User: The target is a WD40 repeat domain-containing protein from Alphaproteobacteria.

Its sequence is: MITAGGDGLIRSTDPSGQSDTLLKPDNSWLDVLLYHEATDQIAVISGKHVLLFPSTKPDQYVRYRSLRTPNSIAMCAAGDFLAIGHSAGVSLFRTNEPEEPWQEFPCGGGPVSVALSPAGGFLFAGLSEPALAGWRLADGQGFRMGGYPGKPKQLVWHDQGRVLLTSGGPALLAWPMVGPNGNMSAGPMGQAAGVYRPRLGLVTAVACHGQRAAVGWSDGGVDVIDLETGQSRHLAGPKPRDTLDQDPRALTAGIISLSFRADGRQLAWLGETGKYGTAGI

The starting minibinder, 66 residues long, is: MTKEEIVEKAKEYLKKEGYDVDDYDVDVITSGDVKSVMFFNEDEMIYVKVKADGNFEVLEVEKFKL

Structure prediction before any mutation:
């Protein structure tokens, strides 16, 4: 799991649940880290570059130069495409052709997150505007989903890329990529999101493992939702409805990051104040 | 149709179905001509999926207890 704290440190969690803190001497280059399981590679942001390297050989990195300072990265499941989010849009690279982007996707609204579907068919960016922008890569068709009260900073694939789960909404939103007639390449335009809302507030963090989604909320609550049944269970923080009676200023401890252990039996989370927690699933 | 018009037509539809949501808070999620209108208070949410492509058509209504 990759987490970022308010102190500027980036942490990774290995399959055993242990975390390592990644630091540069000047604290400027480790803003985002991605572990790509299928290729056993790590991607990190370093200045205006993304570095991609084998997890055991960090000195053998490949550099991908971004037009603007990167703020987010994503890779498809095969590892042959790398998406770099930045303030002017998304740059998409073939990983074996690092000298030039395969394609640029200009995008206003201030991208703050990026997602590339596992099969590489869909690309999405969360926007500061706020909104969700996307593209079908086969023909470049654009998508735009609106109505987000908060920024969709976390974009998480479910069901082998058939569903995109997003943060920033008034509920956990689940966007279908497959159309109502079974069209595998339809995308979410003109389709309603699925909605999972066990409490009031904004979704601030999302993780997915199997058929379960862990959801962190602006009030500091952590819930687990069974995506097949829609049933939810409170794991940590304020219970649903407790925050309706609290001082509004006490709601400043929202969840910023969540991660499942690789076997799905534990969850870890980090709040805005730097507090963290773990719980058994 | 404007967002405000969509919300008012969704309220009218719900009133005819026996639900009065005039005092509820509202969020609208948009994907092209499909809008998801979410009426909510501390106890429940009523989620109305509509197609607003020049006409107004209710596609689905869901209710959630909070």
């Amino acid at each position: 799991m990759i987490t970022a704290g308010g102190d500027g440190l980036i942490r990774s969690t290995d399959p055993s649940g242990q975390s390592d803190t990644l630091l540069k001497p000047d604290n400027s280059w480790l803003d985002v880290l991605l572990y790509h399981e299928a290729t056993d590679q790590i991607a990190v942001i370093s200045g205006k570059h993304v570095l991609l390297f084998p997890s055991t050989k960090p000195d053998q990195y490949v550099r991908y130069r971004s037009l603007r300072t990167p703020n987010s990265i994503a890779m498809c499941a095969a590892g042959d495409f790398l998406a770099i989010g930045h303030s002017a849009g998304v740059s998409l690279f073939r990983t074996n052709e690092p000298e030039e982007p395969w394609q640029e996707f200009p995008c206003g609204g201030g991208p703050v997150s990026v997602a590339l579907s596992p099969a590489g068919g869909f690309l999405f960016a969360g926007l500061s505007e706020p909104a969700l922008a996307g593209w079908r890569l086969a023909d470049g068709q654009g998508f735009r989903m609106g109505g987000y009260p908060g920024k969709p900073k976390q974009l998480v694939w479910h069901d082998q890329g058939r569903v995109l789960l997003t943060s920033g909404g008034p509920a956990l939103l689940a966007w279908p990529m497959v159309g109502p007639n079974g069209n595998m390449s339809a995308g979410p335009m003109g389709q309603a999101a699925g909605v999972y809302r066990p409490r009031l507030g904004l979704v601030t963090a999302v993780a997915c493992h199997g058929q379960r989604a862990a959801v962190g909320w602006s009030d500091g609550g952590v819930d687990v939702i069974d995506l097949e049944t829609g049933q939810s269970r409170h794991l940590a923080g304020p219970k649903p409805r407790d925050t309706l009676d609290q001082d509004p200023r006490a709601l400043t401890a929202g969840i910023i990051s969540l991660s499942f252990r690789a076997d799905g039996r534990q969850l870890a989370w980090l709040g805005e104040t730097g507090k963290y927690g773990t719980a058994g699933i | 149709m404007t967002k405000e018009e969509i919300v008012e037509k969704a309220k009218e539809y719900l009133k005819k179905e026996g639900y009065d949501v005039d005092d509820y808070d509202v969020d609208v999620i948009t994907s092209g001509d499909v809008k998801s209108v979410m009426f909510f208070n501390e106890d429940e949410m009523i989620y109305v999926k509509v197609k607003a492509d020049g006409n107004f058509e209710v596609l689905e209504v869901e209710k959630f207890k909070l």

Where does it sit?

Reply: Its sheet lies against target strands and loops around Gly146, Pro170, Leu173, Trp175 and Pro188 to Leu200. All structures and binding outcomes here are computed estimates, and none has been measured. Each step alters the best design so far, called the template.

User: Might V28W+F40I be expected to bind more poorly?

Reply: Yes, far poorer binding is expected. Binder Val28 only grazes target Gly146 and Gly147, while binder Phe40 rests against target Arg197 and Leu200. The variant cannot be placed reliably, so neither replacement can be singled out.

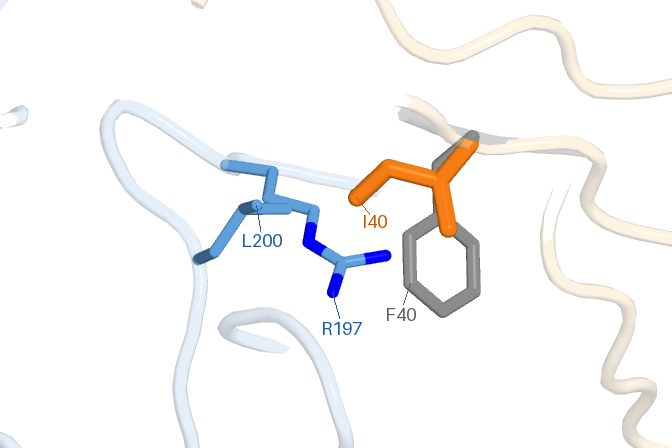
F40I overlaid on the template pose, with the old side chain gray, the new one orange, and target Arg197 and Leu200 blue. These views use one predicted model apiece and draw its polar contacts as dashes; only those that persist from model to model count as bonds in the text.

User: Should I expect I29Q+E42W to leave binding intact, or change it?

Reply: Change it, much for the worse, by prediction. Binder Ile29, on the first strand, meets target Leu173 and Trp175; the binder's loop residue Glu42 contacts target Arg241 and Leu244. Polar glutamine may suit that hydrophobic patch poorly, but no dependable pose emerges.

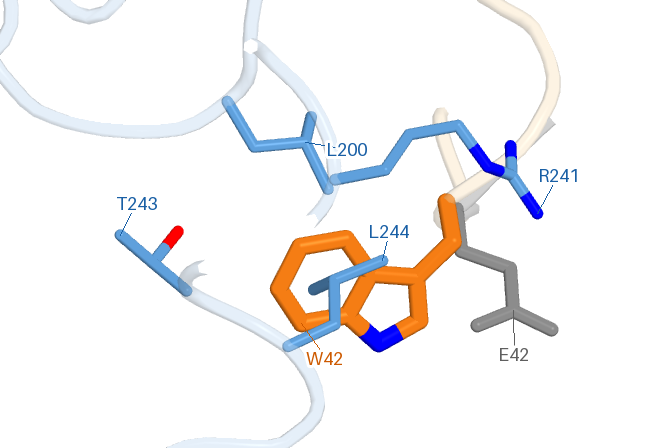
E42W overlaid on the template pose, near target Arg241 and Leu244.

User: Does F40Y+K65E improve complementarity?

Reply: Yes, predicted binding improves, making this the template. Binder Tyr40 keeps target Arg197 and exchanges Leu200 for Pro170, while binder Asp27 shifts from target Pro170 to Pro149. Binder position 65 has no lasting contact before or after, though its contribution cannot be separated.

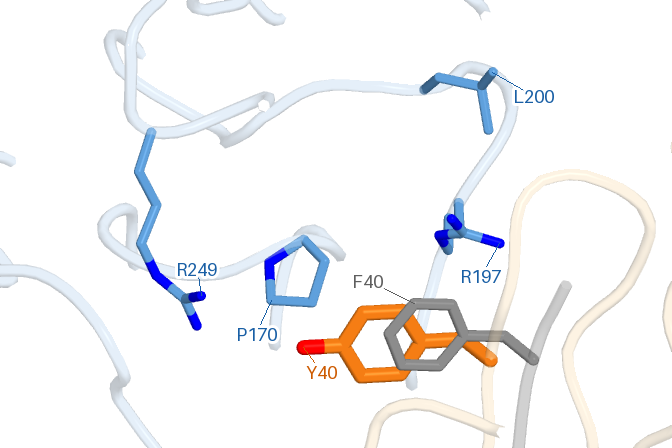
F40Y with target Pro170, Arg197 and Leu200.

User: Might I29L+F64E bind more poorly?

Reply: Yes, much poorer binding is expected. Binder Leu29 touches target Gly147 and Leu173 but loses Trp175. On the fourth strand, binder Phe64 covers target Arg197 through Leu200; glutamate instead meets Tyr196 and hydrogen-bonds to the Arg197 backbone. Lost hydrophobic contact at either position could be responsible.

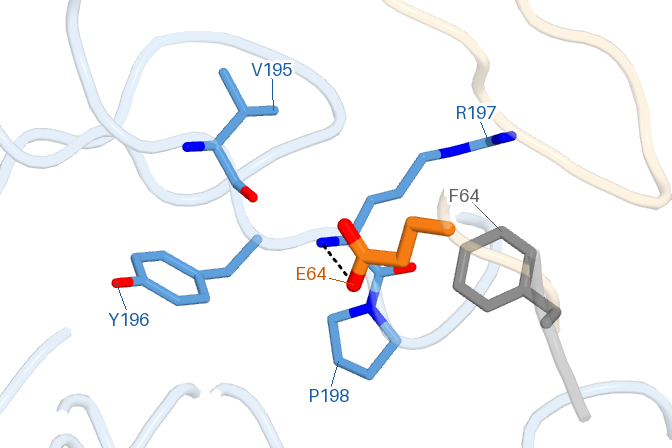
F64E near target Tyr196, Arg197 and Pro198, with the template overlaid on the new pose.

User: Should I expect I29G+E60D to change binding?

Reply: Yes, the prediction is far worse, with no trustworthy placement. Glycine removes the binder side chain lying against target Leu173 and Trp175, whereas binder Glu60 merely brushes target Val195. The first loss seems the likelier cause.

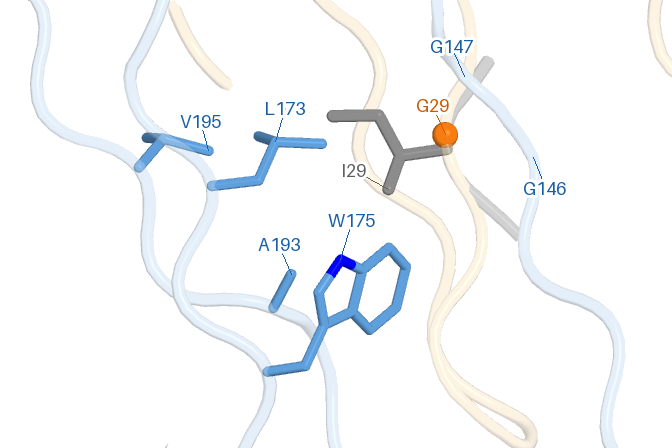
I29G overlaid on the template pose, near target Leu173 and Trp175.

User: Does N41E+E60V improve the fit?

Reply: No, modelled binding worsens greatly. Binder Asn41 hydrogen-bonds to target Arg197 through its backbone, which glutamate could also do, and binder Glu60 is peripheral. The variant's pose is uncertain, and these contacts leave the drop unexplained.

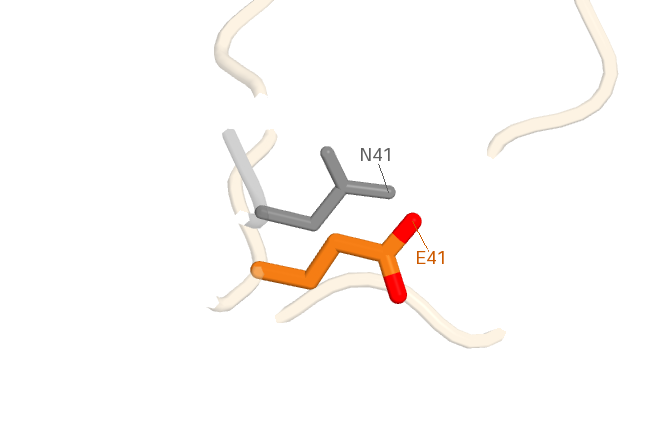
N41E overlaid on the template pose, with no target residue close enough to draw.

User: Might D27F+Y40F bind more poorly?

Reply: No; it should bind better, and becomes the template. Where binder Asp27 meets only target Pro149, phenylalanine also reaches Pro170 and Leu173. The restored binder Phe40 keeps target Pro170 and trades Arg197 for Pro198 and Arg199. Nonpolar rings plausibly suit this proline-rich surface, though the gain belongs to the pair.

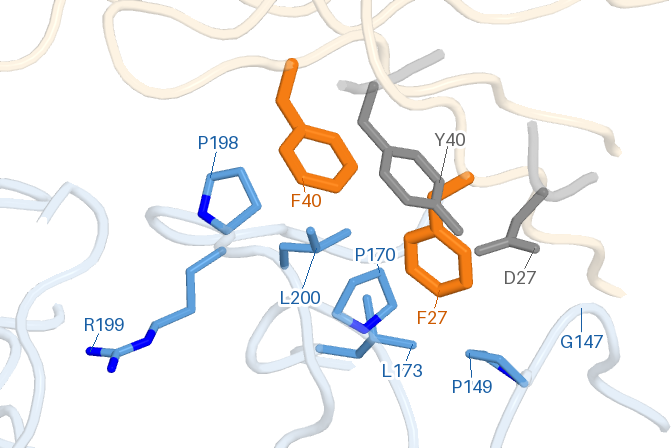
D27F+Y40F with target Pro149, Pro170, Leu173 and Pro198.

User: Should I expect T30V+E65N to leave binding intact?

Reply: Yes, predicted binding is about the same, so the template stays. Binder Val30 loses one of threonine's hydrogen bonds to target Gly146 but keeps the one between backbones, which needs no particular side chain. Binder Asn65 gives up a backbone bond to target Arg197, apparently at little cost.

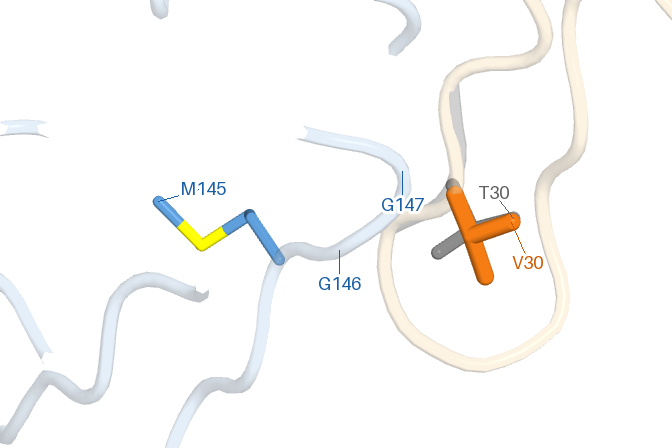
T30V with target Met145, Gly146 and Gly147.

User: Does I29D+T30E improve complementarity?

Reply: No, computed binding worsens sharply and the pose changes. Binder Asp29 leaves target Leu173 and Trp175 for a salt bridge with Lys153, and binder Glu30 loses the backbone pairing with target Gly146. The cost of burying a charge may drive the move.

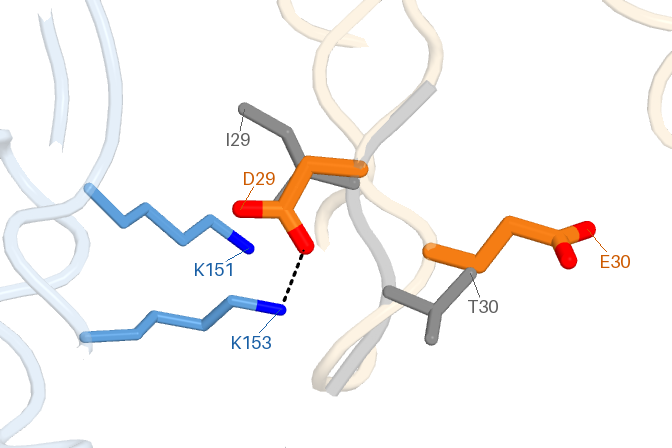
I29D+T30E near target Lys151 and Lys153, with the template overlaid on the new pose.

User: Might I29V+E42D bind more poorly?

Reply: No; binding should be similar, and the template stands. Binder Val29 loses target Leu173 but retains Trp175, perhaps the more important partner. Binder Asp42 makes fuller contact with target Arg241 than glutamate does, while binder Asp43 loses its salt bridge there.

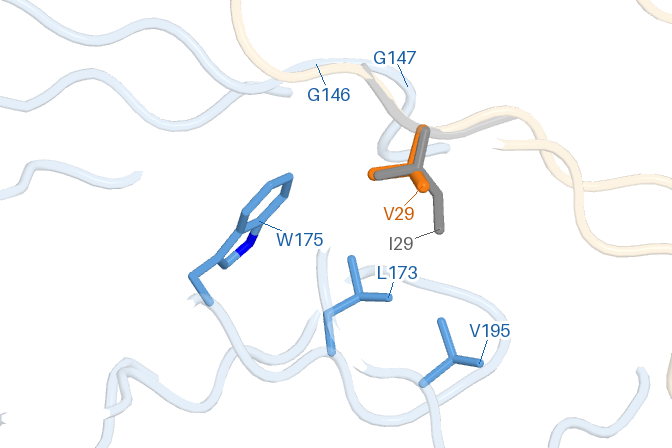
I29V with target Leu173 and Trp175.

User: Should I expect T30E+M45V to leave binding intact, or change it?

Reply: Expect a large change for the worse. Binder Glu30 keeps the backbone bond to target Gly146. On the third strand, binder Met45 spans target Val195 and Pro198, while the shorter valine reaches only Pro198, possibly leaving a gap.

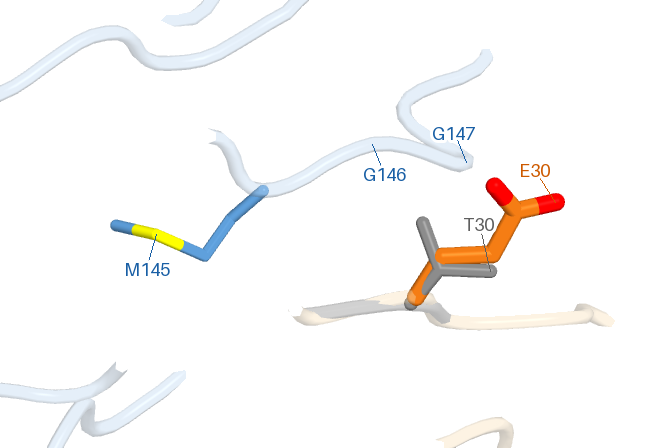
T30E with target Met145, Gly146 and Gly147.

User: Does K35H+K49L improve the fit?

Reply: Yes, predicted binding improves, and this becomes the template. Neither binder lysine has a consistent target contact, nor does His35, but Leu49 settles against target Ala192. Binder Ser31 also gains hydrogen bonds to target Gly190. The added nonpolar contact is a plausible reason, although the replacements are not tested separately.

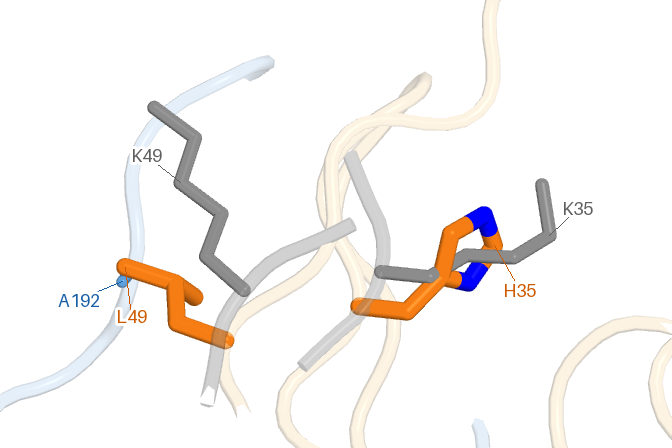
K35H+K49L with target Ala192.

User: Might F40D+L49W bind more poorly?

Reply: Yes, far poorer binding is expected. Binder Asp40 forms a salt bridge with target Arg197 but forfeits the ring's contacts with Pro170, Pro198, Arg199 and Leu200. Binder Trp49 still meets target Ala192, so losing the ring is the likelier explanation.

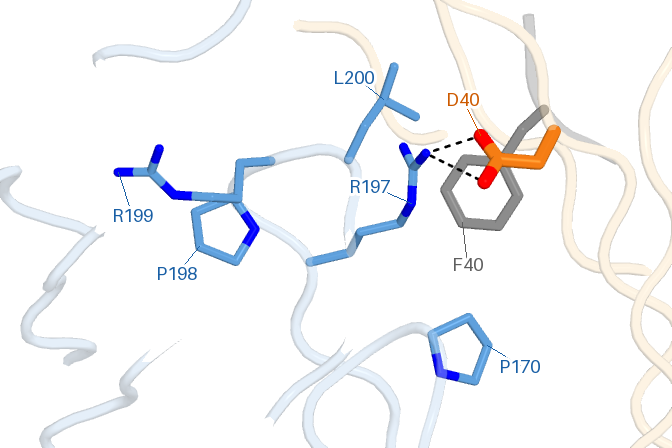
F40D with target Pro170 and Arg197 through Leu200.

User: Should I expect T30E+E42D to change binding?

Reply: No, it should stay about the same, and the template is kept. Binder Glu30 preserves the backbone bond to target Gly146, and binder Asp42 turns a glancing contact with target Arg241 into a salt bridge. This tolerance of Glu30 suggests that I29D and M45V account for the earlier losses alongside it.

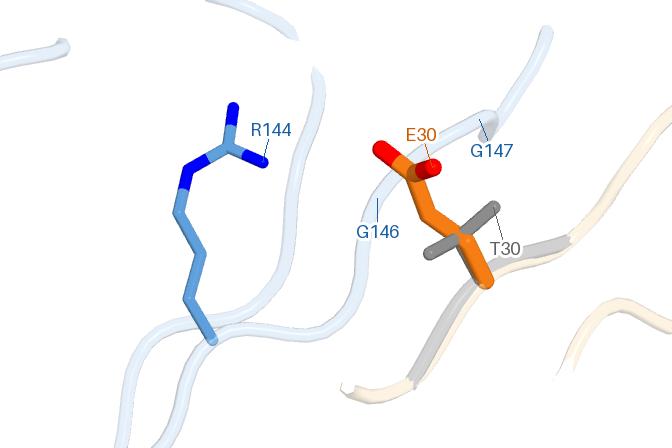
T30E with target Arg144, Gly146 and Gly147.

User: Which design comes out best overall?

Reply: The one carrying D27F+K35H+K49L+K65E. It is predicted to bind far better than the start, with a confidently modelled interface.

Its sequence is: MTKEEIVEKAKEYLKKEGYDVDDYDVFVITSGDVHSVMFFNEDEMIYVLVKADGNFEVLEVEKFEL

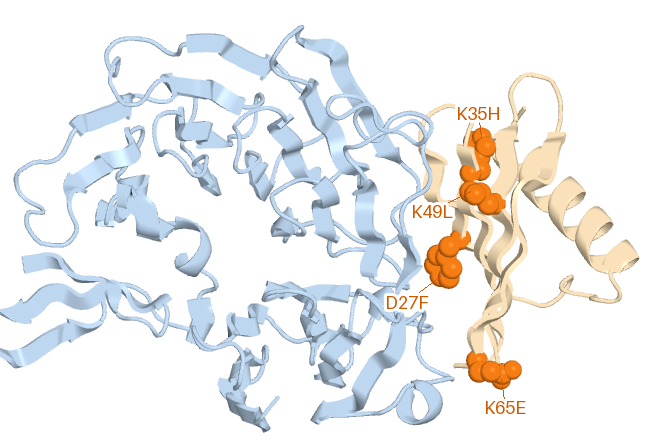
The final complex, with the target pale blue, the binder pale orange and side chains differing from the start as orange spheres.

User: What does this target want from a binder?

Reply: The predictions favor a hydrophobic sheet face secured by backbone hydrogen bonds. Aromatic rings at binder positions 27 and 40 cover target Pro149, Pro170 and Pro198 to Leu200, with binder Phe64 also on Pro198. Binder position 29 suits isoleucine or valine against target Trp175. A long nonpolar side chain appears useful at binder position 45, while binder Tyr47 and Leu49 meet target Val195 and Ala192. Binder positions 30 and 31 pair with the backbones of target Gly146 and Gly190, and position 30 tolerates varied side chains.

With the caution that every replacement comes paired, the predictions disfavor polar residues, glycine and possibly even leucine at binder position 29, removing the rings at 40 or 64, and shortening Met45. New salt bridges do not appear to repay lost hydrophobic contact.